Side-chain swaps in a nanobody directed at a HEPN AbiU2-like protein

The target was a HEPN AbiU2-like domain-containing protein from Eubacteriales, possibly represented here by a single domain. The site was a mostly helical surface, bordered by loops, that mixed hydrophobic and charged side chains. All structures and outcomes described here were computed, and none was measured experimentally.

Target sequence: MKFFRFEVINNTIHILDGPAADKILELPNDRIVKRLKDMLLHWNDLMEAKSCLEAFNEKNTDIVNKSLAQNAIVLFYKCFGKSDFRDNSLKKDTILAGFPPAAKDVFDYYKNIRDKFIAHDASRHAQALAGIILETEKTPPFVDEIHMLATTEMFKTKEEIEGLKSFYRLVTVSIKWTEDTIDKLCDKIKETYQTQPLSYFKDFATLQLRAPSEQEMFQKRY

Starting nanobody: QVQLVETGGGLVQPGGSLRLSCAASGFTSIFRPLGWARQVPGKGLEWVSYIDSDGDASYQDSVKGRFTISRDNAKSTVYLQMNSLKPEDTAVYYCATNLFAFGDYFYMESWGQGTQVTVSS

Backbone model:
């Protein structure tokens, strides 16, 4: 993947340290371009997931480490799930093709962690308990009520941290697959346009970067 | 930024030994394996060995029992002890971060300049 510095003036993109560019044009949002855009969004989430795991440290507080691990898991599986915004999800069997069965077991284990412990209250990692204390040699025997919150810590034991090493490798190979796919899609786009005369582009709009609208900011999303 | 500096290469006779060292500065994550890949003359890049932060080591079949990887997390350094060297071990050896292997596939993220190992009479 190739990077340029740029600035935006009135929603118009200006490249600062790249090739000399007289015009920067928006591509039609066809099937290949949409797939490229979706892969770029996946790549960004996967890179953030990797960065969260790389920030996990024994010197951090437990809540910081838990938050880093949970966020990495949420971001990772966002790329494989159905989305209203992305048409092209990552596929477990495609990314893990040629990997031993253990890699698919890691994928399924952390998918289950995301579904049951992070997104839903489908586990006993937190329990609220209510009871009474009885002093049975006393009349009446009632002493008081007791209420308790019991929680299970996550991502702290040696075994849990060993599991996160396996998850980190899974994130890493998913990034590589996504980057390779982005490069292939970019090559296809270049081939499509490389031989076209200038007149072919006459109706192409200038590429713009737009801020979110007030409608997008204040409307409920599913 | 990660910097990787390999040392310890050289010329050695068949059956001899070498110890490679790699200083890995700027790398602090417990999740990134460190390891060694090699470029054999006239062939592609191949993985040799990698080790995680707990000391769990993996070896390519052709080097098992002859090579030993170790790491010193306090010094951010990885070592490759190479014994019973064969002419087939002649290569440029690269230290790499986030190196792991899976079947015929392997991944590595960043690597150094390499150190030459030559096994010849």
């Amino acid at each position: 993947m190739k990077f340029f510095r740029f600035e935006v003036i009135n929603n118009t993109i200006h490249i600062l340290d790249g090739p000399a560019a007289d015009k920067i044009l928006e591509l039609p949002n066809d099937r290949i371009v949409k797939r490229l855009k979706d892969m770029l969004l996946h790549w960004n989430d996967l890179m953030e997931a990797k960065s969260c795991l790389e920030a996990f440290n024994e010197k951090n507080t437990d809540i910081v480490n838990k938050s880093l691990a949970q966020n990495a898991i949420v971001l990772f599986y966002k790329c494989f799930g159905k989305s209203d915004f992305r048409d092209n999800s990552l596929k477990k069997d495609t990314i893990l093709a040629g990997f031993p069965p253990a890699a698919k077991d890691v994928f399924d284990y952390y998918k289950n962690i995301r579904d049951k412990f992070i997104a839903h209250d489908a586990s006993r990692h937190a329990q609220a308990l209510a009871g009474i204390i009885l002093e049975t040699e006393k009349t009446p025997p009632f002493v008081d009520e007791i209420h308790m919150l019991a929680t299970t810590e996550m991502f702290k034991t040696k075994e849990e941290i060993e599991g996160l090493k396996s998850f980190y490798r899974l994130v890493t190979v998913s990034i590589k697959w996504t980057e390779d796919t982005i490069d292939k899609l970019c090559d296809k786009i270049k081939e499509t346009y490389q031989t076209q005369p200038l007149s072919y582009f006459k109706d192409f709009a200038t590429l713009q970067l737009r801020a979110p609208s007030e409608q997008e900011m204040f409307q409920k999303r599913y | 930024q990660v910097q990787l500096v390999e040392t310890g290469g050289g010329l050695v006779q068949p059956g001899g030994s070498l110890r490679l060292s790699c200083a890995a500065s700027g790398f602090t994550s417990i999740f990134r394996p460190l390891g060694w890949a090699r470029q054999v003359p006239g062939k592609g890049l191949e993985w040799v060995s990698y080790i995680d932060s707990d000391g769990d080591a993996s070896y390519q079949d052709s080097v098992k029992g002859r090579f030993t990887i170790s790491r010193d997390n306090a010094k951010s350094t990885v070592y490759l002890q190479m014994n019973s060297l064969k002419p087939e071990d002649t290569a440029v050896y690269y230290c790499a971060t986030n190196l792991f292997a899976f079947g015929d596939y392997f991944y590595m993220e960043s690597w150094g300049q390499g150190t030459q190992v030559t096994v010849s009479s």

Residues were numbered sequentially along each chain, not by an antibody scheme. Each candidate carried swaps in the binder and was compared with the parent sequence, the best design up to that point.

With T28I in CDR1, the binder was predicted to outperform the parent sequence. Neither threonine nor isoleucine touched the target consistently, so any effect was presumably indirect. Elsewhere, binder R32 gained a hydrogen bond to target Y168, and binder Y105 settled against target F99 and V173. The swap was carried forward.

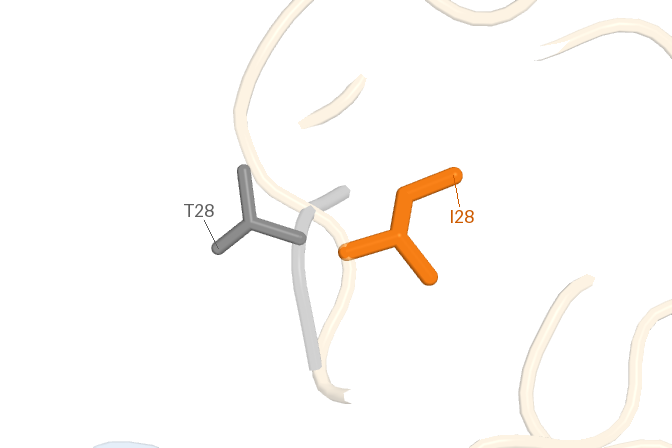
T28I, with no target residue near enough to draw; close-ups show the old side chain in gray, the new in orange and target residues in blue. In every panel, a dashed line is a polar contact in that particular model; the text follows the consensus of the predictions, so the two can differ.

With F31Y/F102Y, predicted binding weakened. In CDR1, Y31 kept the phenylalanine's contacts with target L53, F56, L164, K165 and Y168 and added I161, while binder I30 lost target F56. In CDR3, Y102 still lay against target F99 and R169. A hydroxyl may have been costly in the largely hydrophobic surroundings of position 31, but the swaps were not separated. Both were dropped.

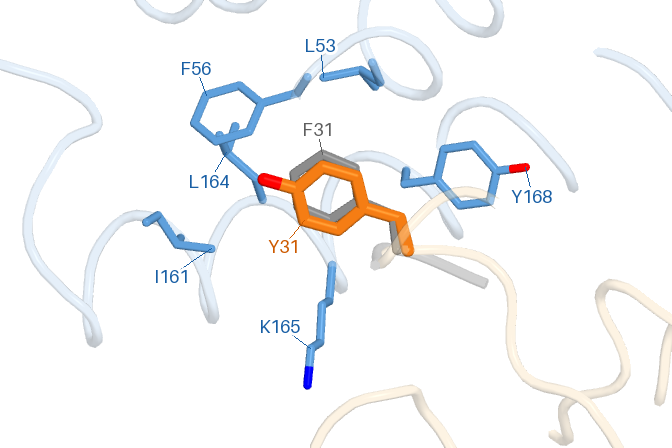
F31Y with target L53, F56, I161, L164, K165 and Y168.

With R32Y/P33F in CDR1, the candidate likely ranked below the parent sequence in predicted binding. Y32 rested on target E54 and Y168 but lacked the arginine's salt bridge to the former and hydrogen bond to the latter. F33 reached target R169, which proline had only grazed, and binder N98 moved its hydrogen bond from target T172 to Y168. The added packing perhaps failed to repay the lost polar bonds, and neither swap was kept.

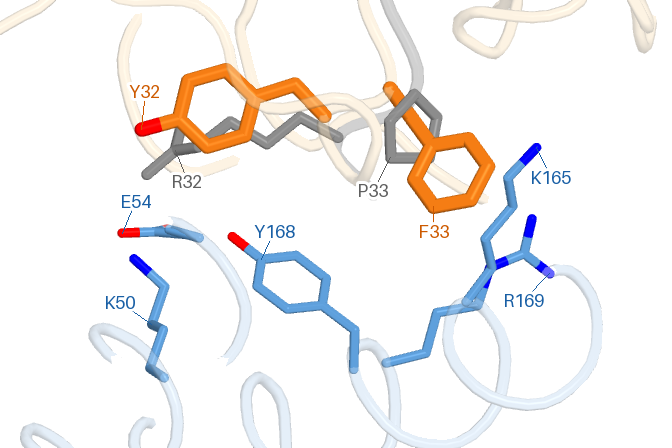
R32Y/P33F with target K50, E54, K165, Y168 and R169.

The computed outcome of D56K/E109Q was a strongly destabilized complex, and the pair was discarded. No reliable binding pose emerged. In the parent sequence, CDR2 residue D56 had sat near the like-charged target E162, while CDR3 residue E109 had formed a salt bridge with target K50. Losing that bridge was a plausible cause, although the lysine could also have contributed.

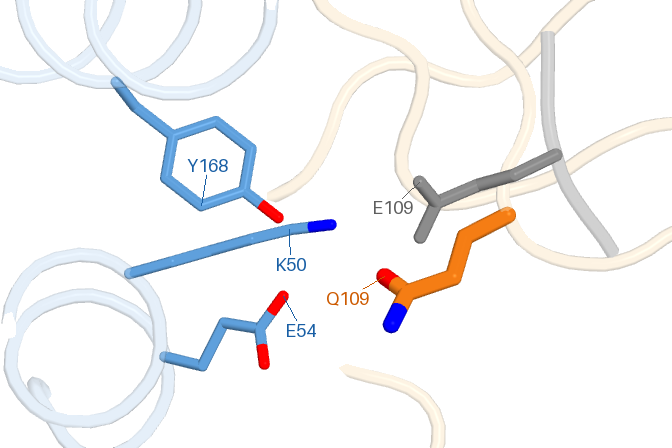
E109Q, laid onto the earlier design's pose, with target K50, E54 and Y168.

The F100W variant was predicted to bind about as well as the parent sequence. In CDR3, the larger ring kept target R169 and V173 but lost T172, as did binder N98, while binder F102 exchanged target R169 for A103. The contacts seemed to be rearranged without net benefit, and the parent sequence stood.

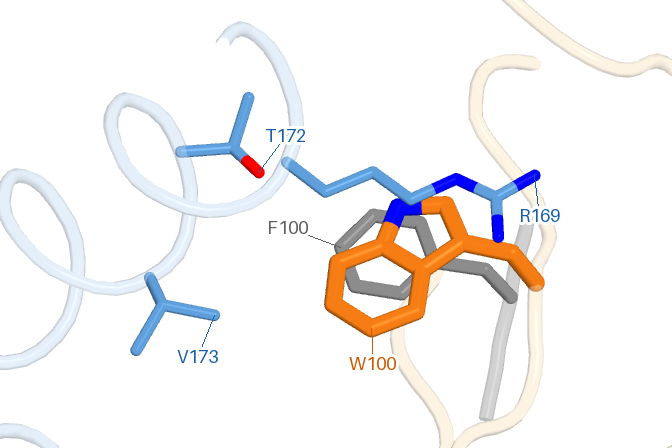
F100W with target R169, T172 and V173.

With F27Y/F100W, predicted affinity increased. In CDR1, the new hydroxyl turned a packing contact with target N57 into a hydrogen bond, and W100 covered target R169, T172 and V173 as phenylalanine had. Because F100W alone had been neutral, the gain pointed to F27Y, at least alongside the tryptophan. Both swaps entered the parent sequence.

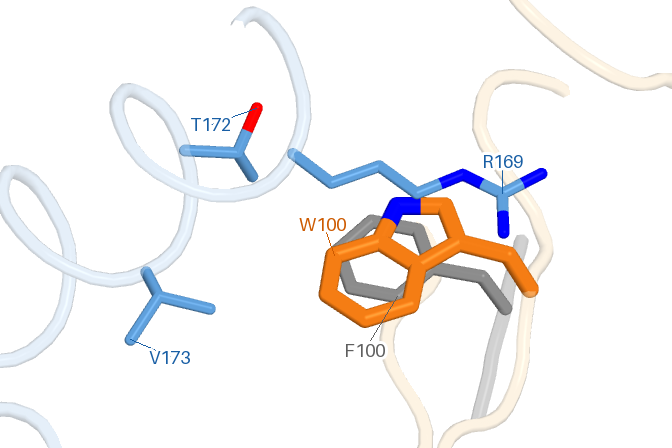
F100W, from the F27Y/F100W candidate, with target R169, T172 and V173.

With S53N in CDR2, the binder matched the parent sequence in predicted binding. Serine had only brushed target K165, and asparagine found no lasting partner, so little appeared to be at stake. Serine was retained.

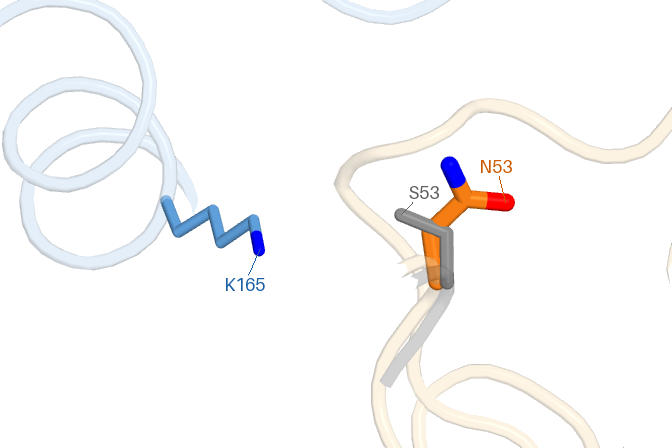
S53N with target K165.

With Y50R/F102M, modelled binding weakened sharply. In CDR2, a tyrosine that had scarcely reached target R169 became a positive charge beside that arginine. M102 kept the phenylalanine's contacts with target F99 and P100 but lost A103. Repulsion offered a reasonable explanation, though neither swap was tested alone, and both were rejected.

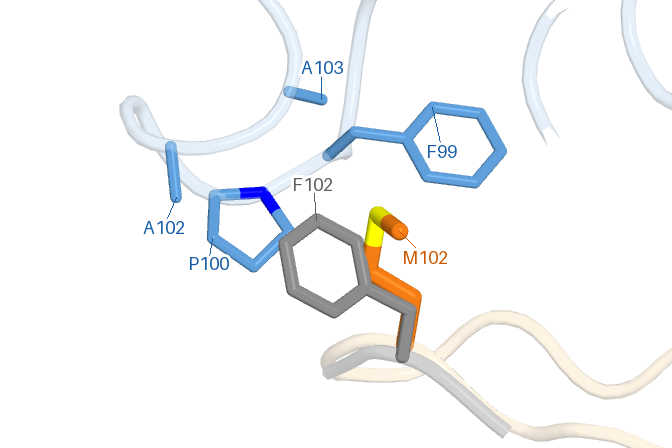
F102M with target F99, P100, A102 and A103.

With Y107R in CDR3, the candidate ranked far below the parent sequence in predicted binding and was set aside. Tyrosine had lain against target T172, whereas the variant could not be placed with confidence. Arginine removed an aromatic surface and may also have been repelled by nearby target K176.

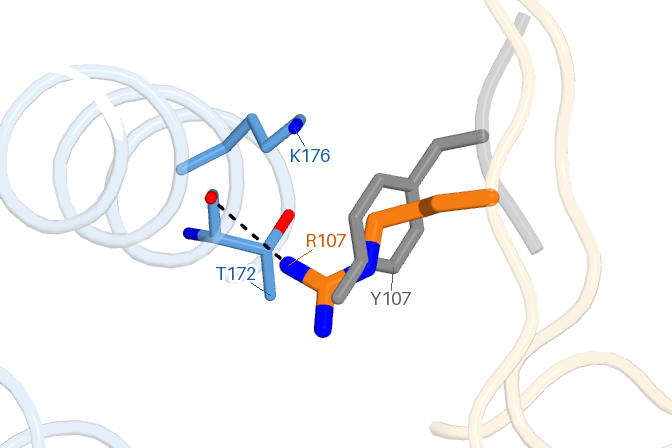
Y107R with target T172 and K176.

W100V/Y107L was predicted to destabilize the complex greatly, and was not adopted. The two CDR3 rings had together covered target R169, T172 and V173, and without them no dependable pose was found. Smaller aliphatic side chains probably could not span this stretch of helix, although the share of each swap remained unknown.

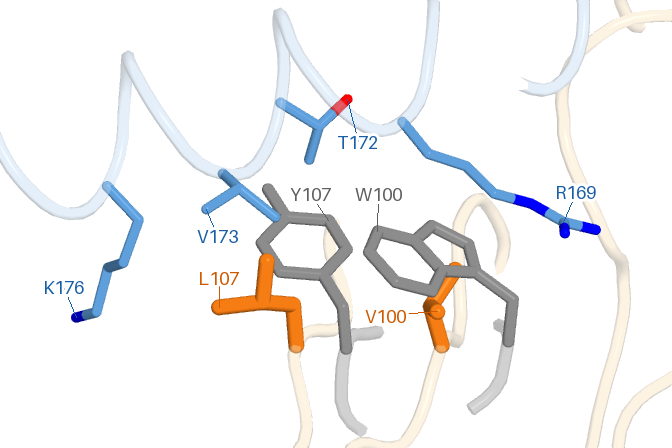
W100V/Y107L with target R169, T172, V173 and K176.

The F102L variant was expected to bind about equally well. Leucine kept target F99 and P100 and gave up A103, suggesting that neither an aromatic ring nor that contact was essential. Methionine had made the same contacts earlier, which cast more suspicion on its companion, Y50R. Phenylalanine stayed in the parent sequence.

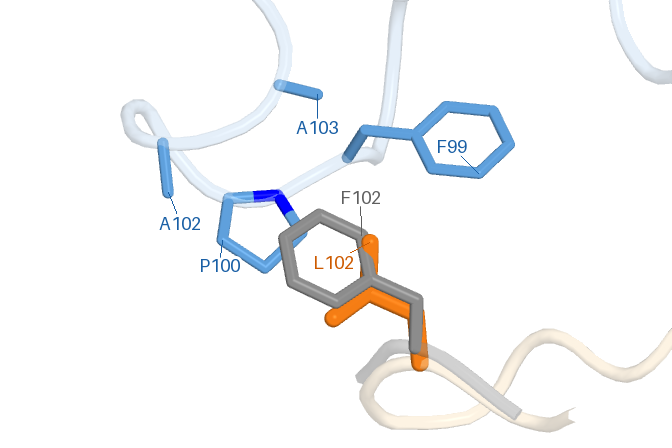
F102L with target F99, P100, A102 and A103.

With Y27N/S29I in CDR1, predicted affinity fell steeply. The shorter N27 lost the hydrogen bond to target N57. I29 lay against target E54 as serine had, but binder R32 lost both its packing and its hydrogen bond with target Y168. Either swap might have unsettled the loop, and neither was carried forward.

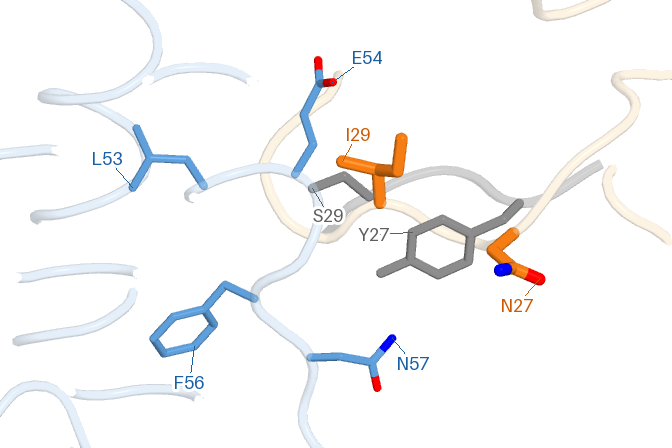
Y27N/S29I with target L53, E54, F56 and N57.

With D54G in CDR2, the binder's predicted performance equalled that of the parent sequence. Aspartate had formed a salt bridge with target K165 while lying near the like-charged E162, and glycine only skimmed K165. Losing an attraction and a repulsion together may have balanced out. Aspartate was retained.

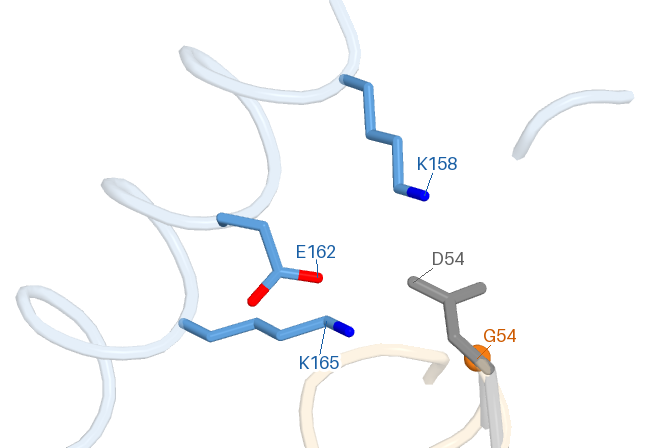
D54G with target K158, E162 and K165.

With S29T, computed binding weakened markedly, and the swap was dropped. Threonine made only marginal contact with target E54, against which serine had packed. As in the S29I-containing candidate, the hydrogen bond to target Y168 passed from binder R32 to N98. Both replacements branch at the beta carbon, suggesting that this part of CDR1 had little room for such a shape.

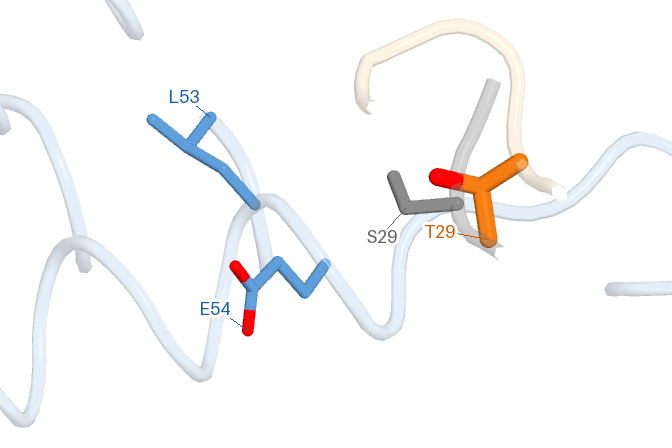
S29T with target L53 and E54.

With D52Y in CDR2, the candidate ranked above the parent sequence in predicted binding. Aspartate had by then formed a salt bridge with target K165, but it also sat near the negative E162. Tyrosine instead lay along K165 and hydrogen-bonded to target R169. It seemed to suit these long basic side chains while avoiding the repulsion, and it joined the parent sequence.

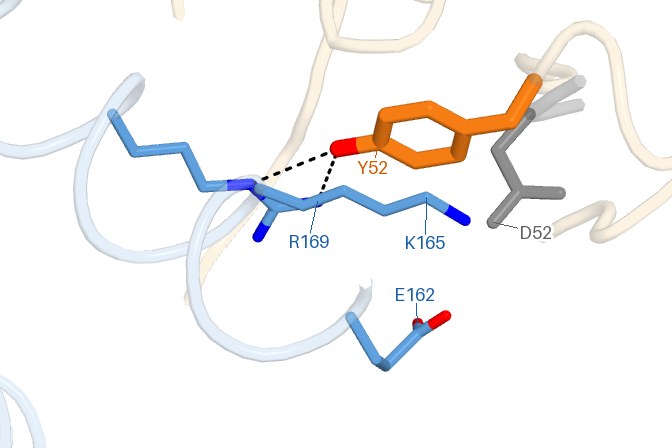
D52Y with target E162, K165 and R169.

The modelled outcome of Y52W/A101G was a far less stable complex. W52 still rested on target K165 but lacked the hydrogen bond to R169. In CDR3, glycine gave up alanine's faint contact with R169, and binder F102 shifted from target A102 and A103 toward F99. The missing bond, a more flexible loop or both could have been responsible, and the pair was rejected.

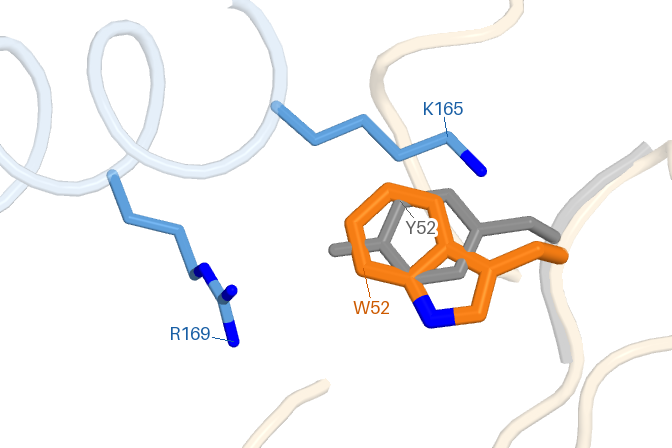
Y52W with target K165 and R169.

The F102P variant was predicted to bind far worse and was discarded. Phenylalanine had packed against target P100, A102 and A103, whereas proline yielded no trustworthy pose. Since leucine had been tolerated, proline's short reach or its constraint on the CDR3 backbone was a likelier cause than the loss of aromaticity.

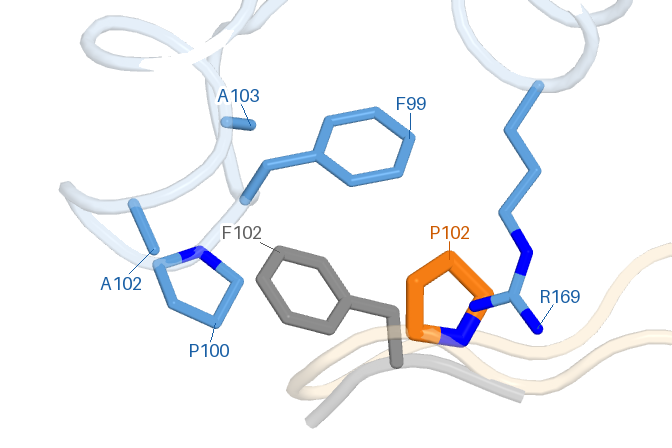
F102P, laid onto the earlier design's pose, with target F99, P100, A102, A103 and R169.

The best design overall carried F27Y/T28I/D52Y/F100W. It was predicted to bind far better than the starting nanobody, with a confidently modelled interface in which binder Y27 now hydrogen-bonded to the backbone of target E54.

Final nanobody: QVQLVETGGGLVQPGGSLRLSCAASGYISIFRPLGWARQVPGKGLEWVSYIYSDGDASYQDSVKGRFTISRDNAKSTVYLQMNSLKPEDTAVYYCATNLWAFGDYFYMESWGQGTQVTVSS

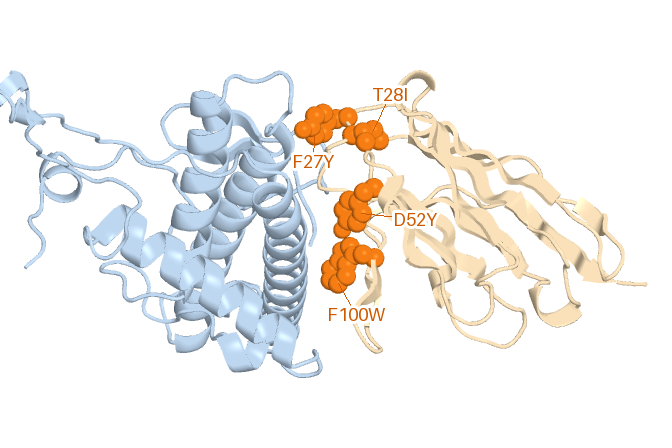
The final complex, with the target in pale blue, the binder in pale orange and side chains that differ from the start as orange spheres.

Taken together, the predictions favored a binder with hydrophobic packing supported by well-placed polar bonds. In CDR1, that meant a hydrogen-bonding tyrosine at 27, isoleucine at 28, a small serine at 29 and phenylalanine at 31 against target L53, F56, L164, K165 and Y168. Binder R32 and E109 paired with target E54 and K50, although each was replaced only alongside another swap. In CDR2, tyrosine at 52 suited target K165 and R169, while 53 and 54 tolerated the swaps tried. In CDR3, aromatic rings at 100 and 107 covered the target helix from R169 to K176, and 102 accepted phenylalanine or leucine near target P100. The predictions argued against beta branching at 29, proline at 102 and arginine at 107 and, less certainly, against a positive charge at 50 or smaller side chains at both 100 and 107.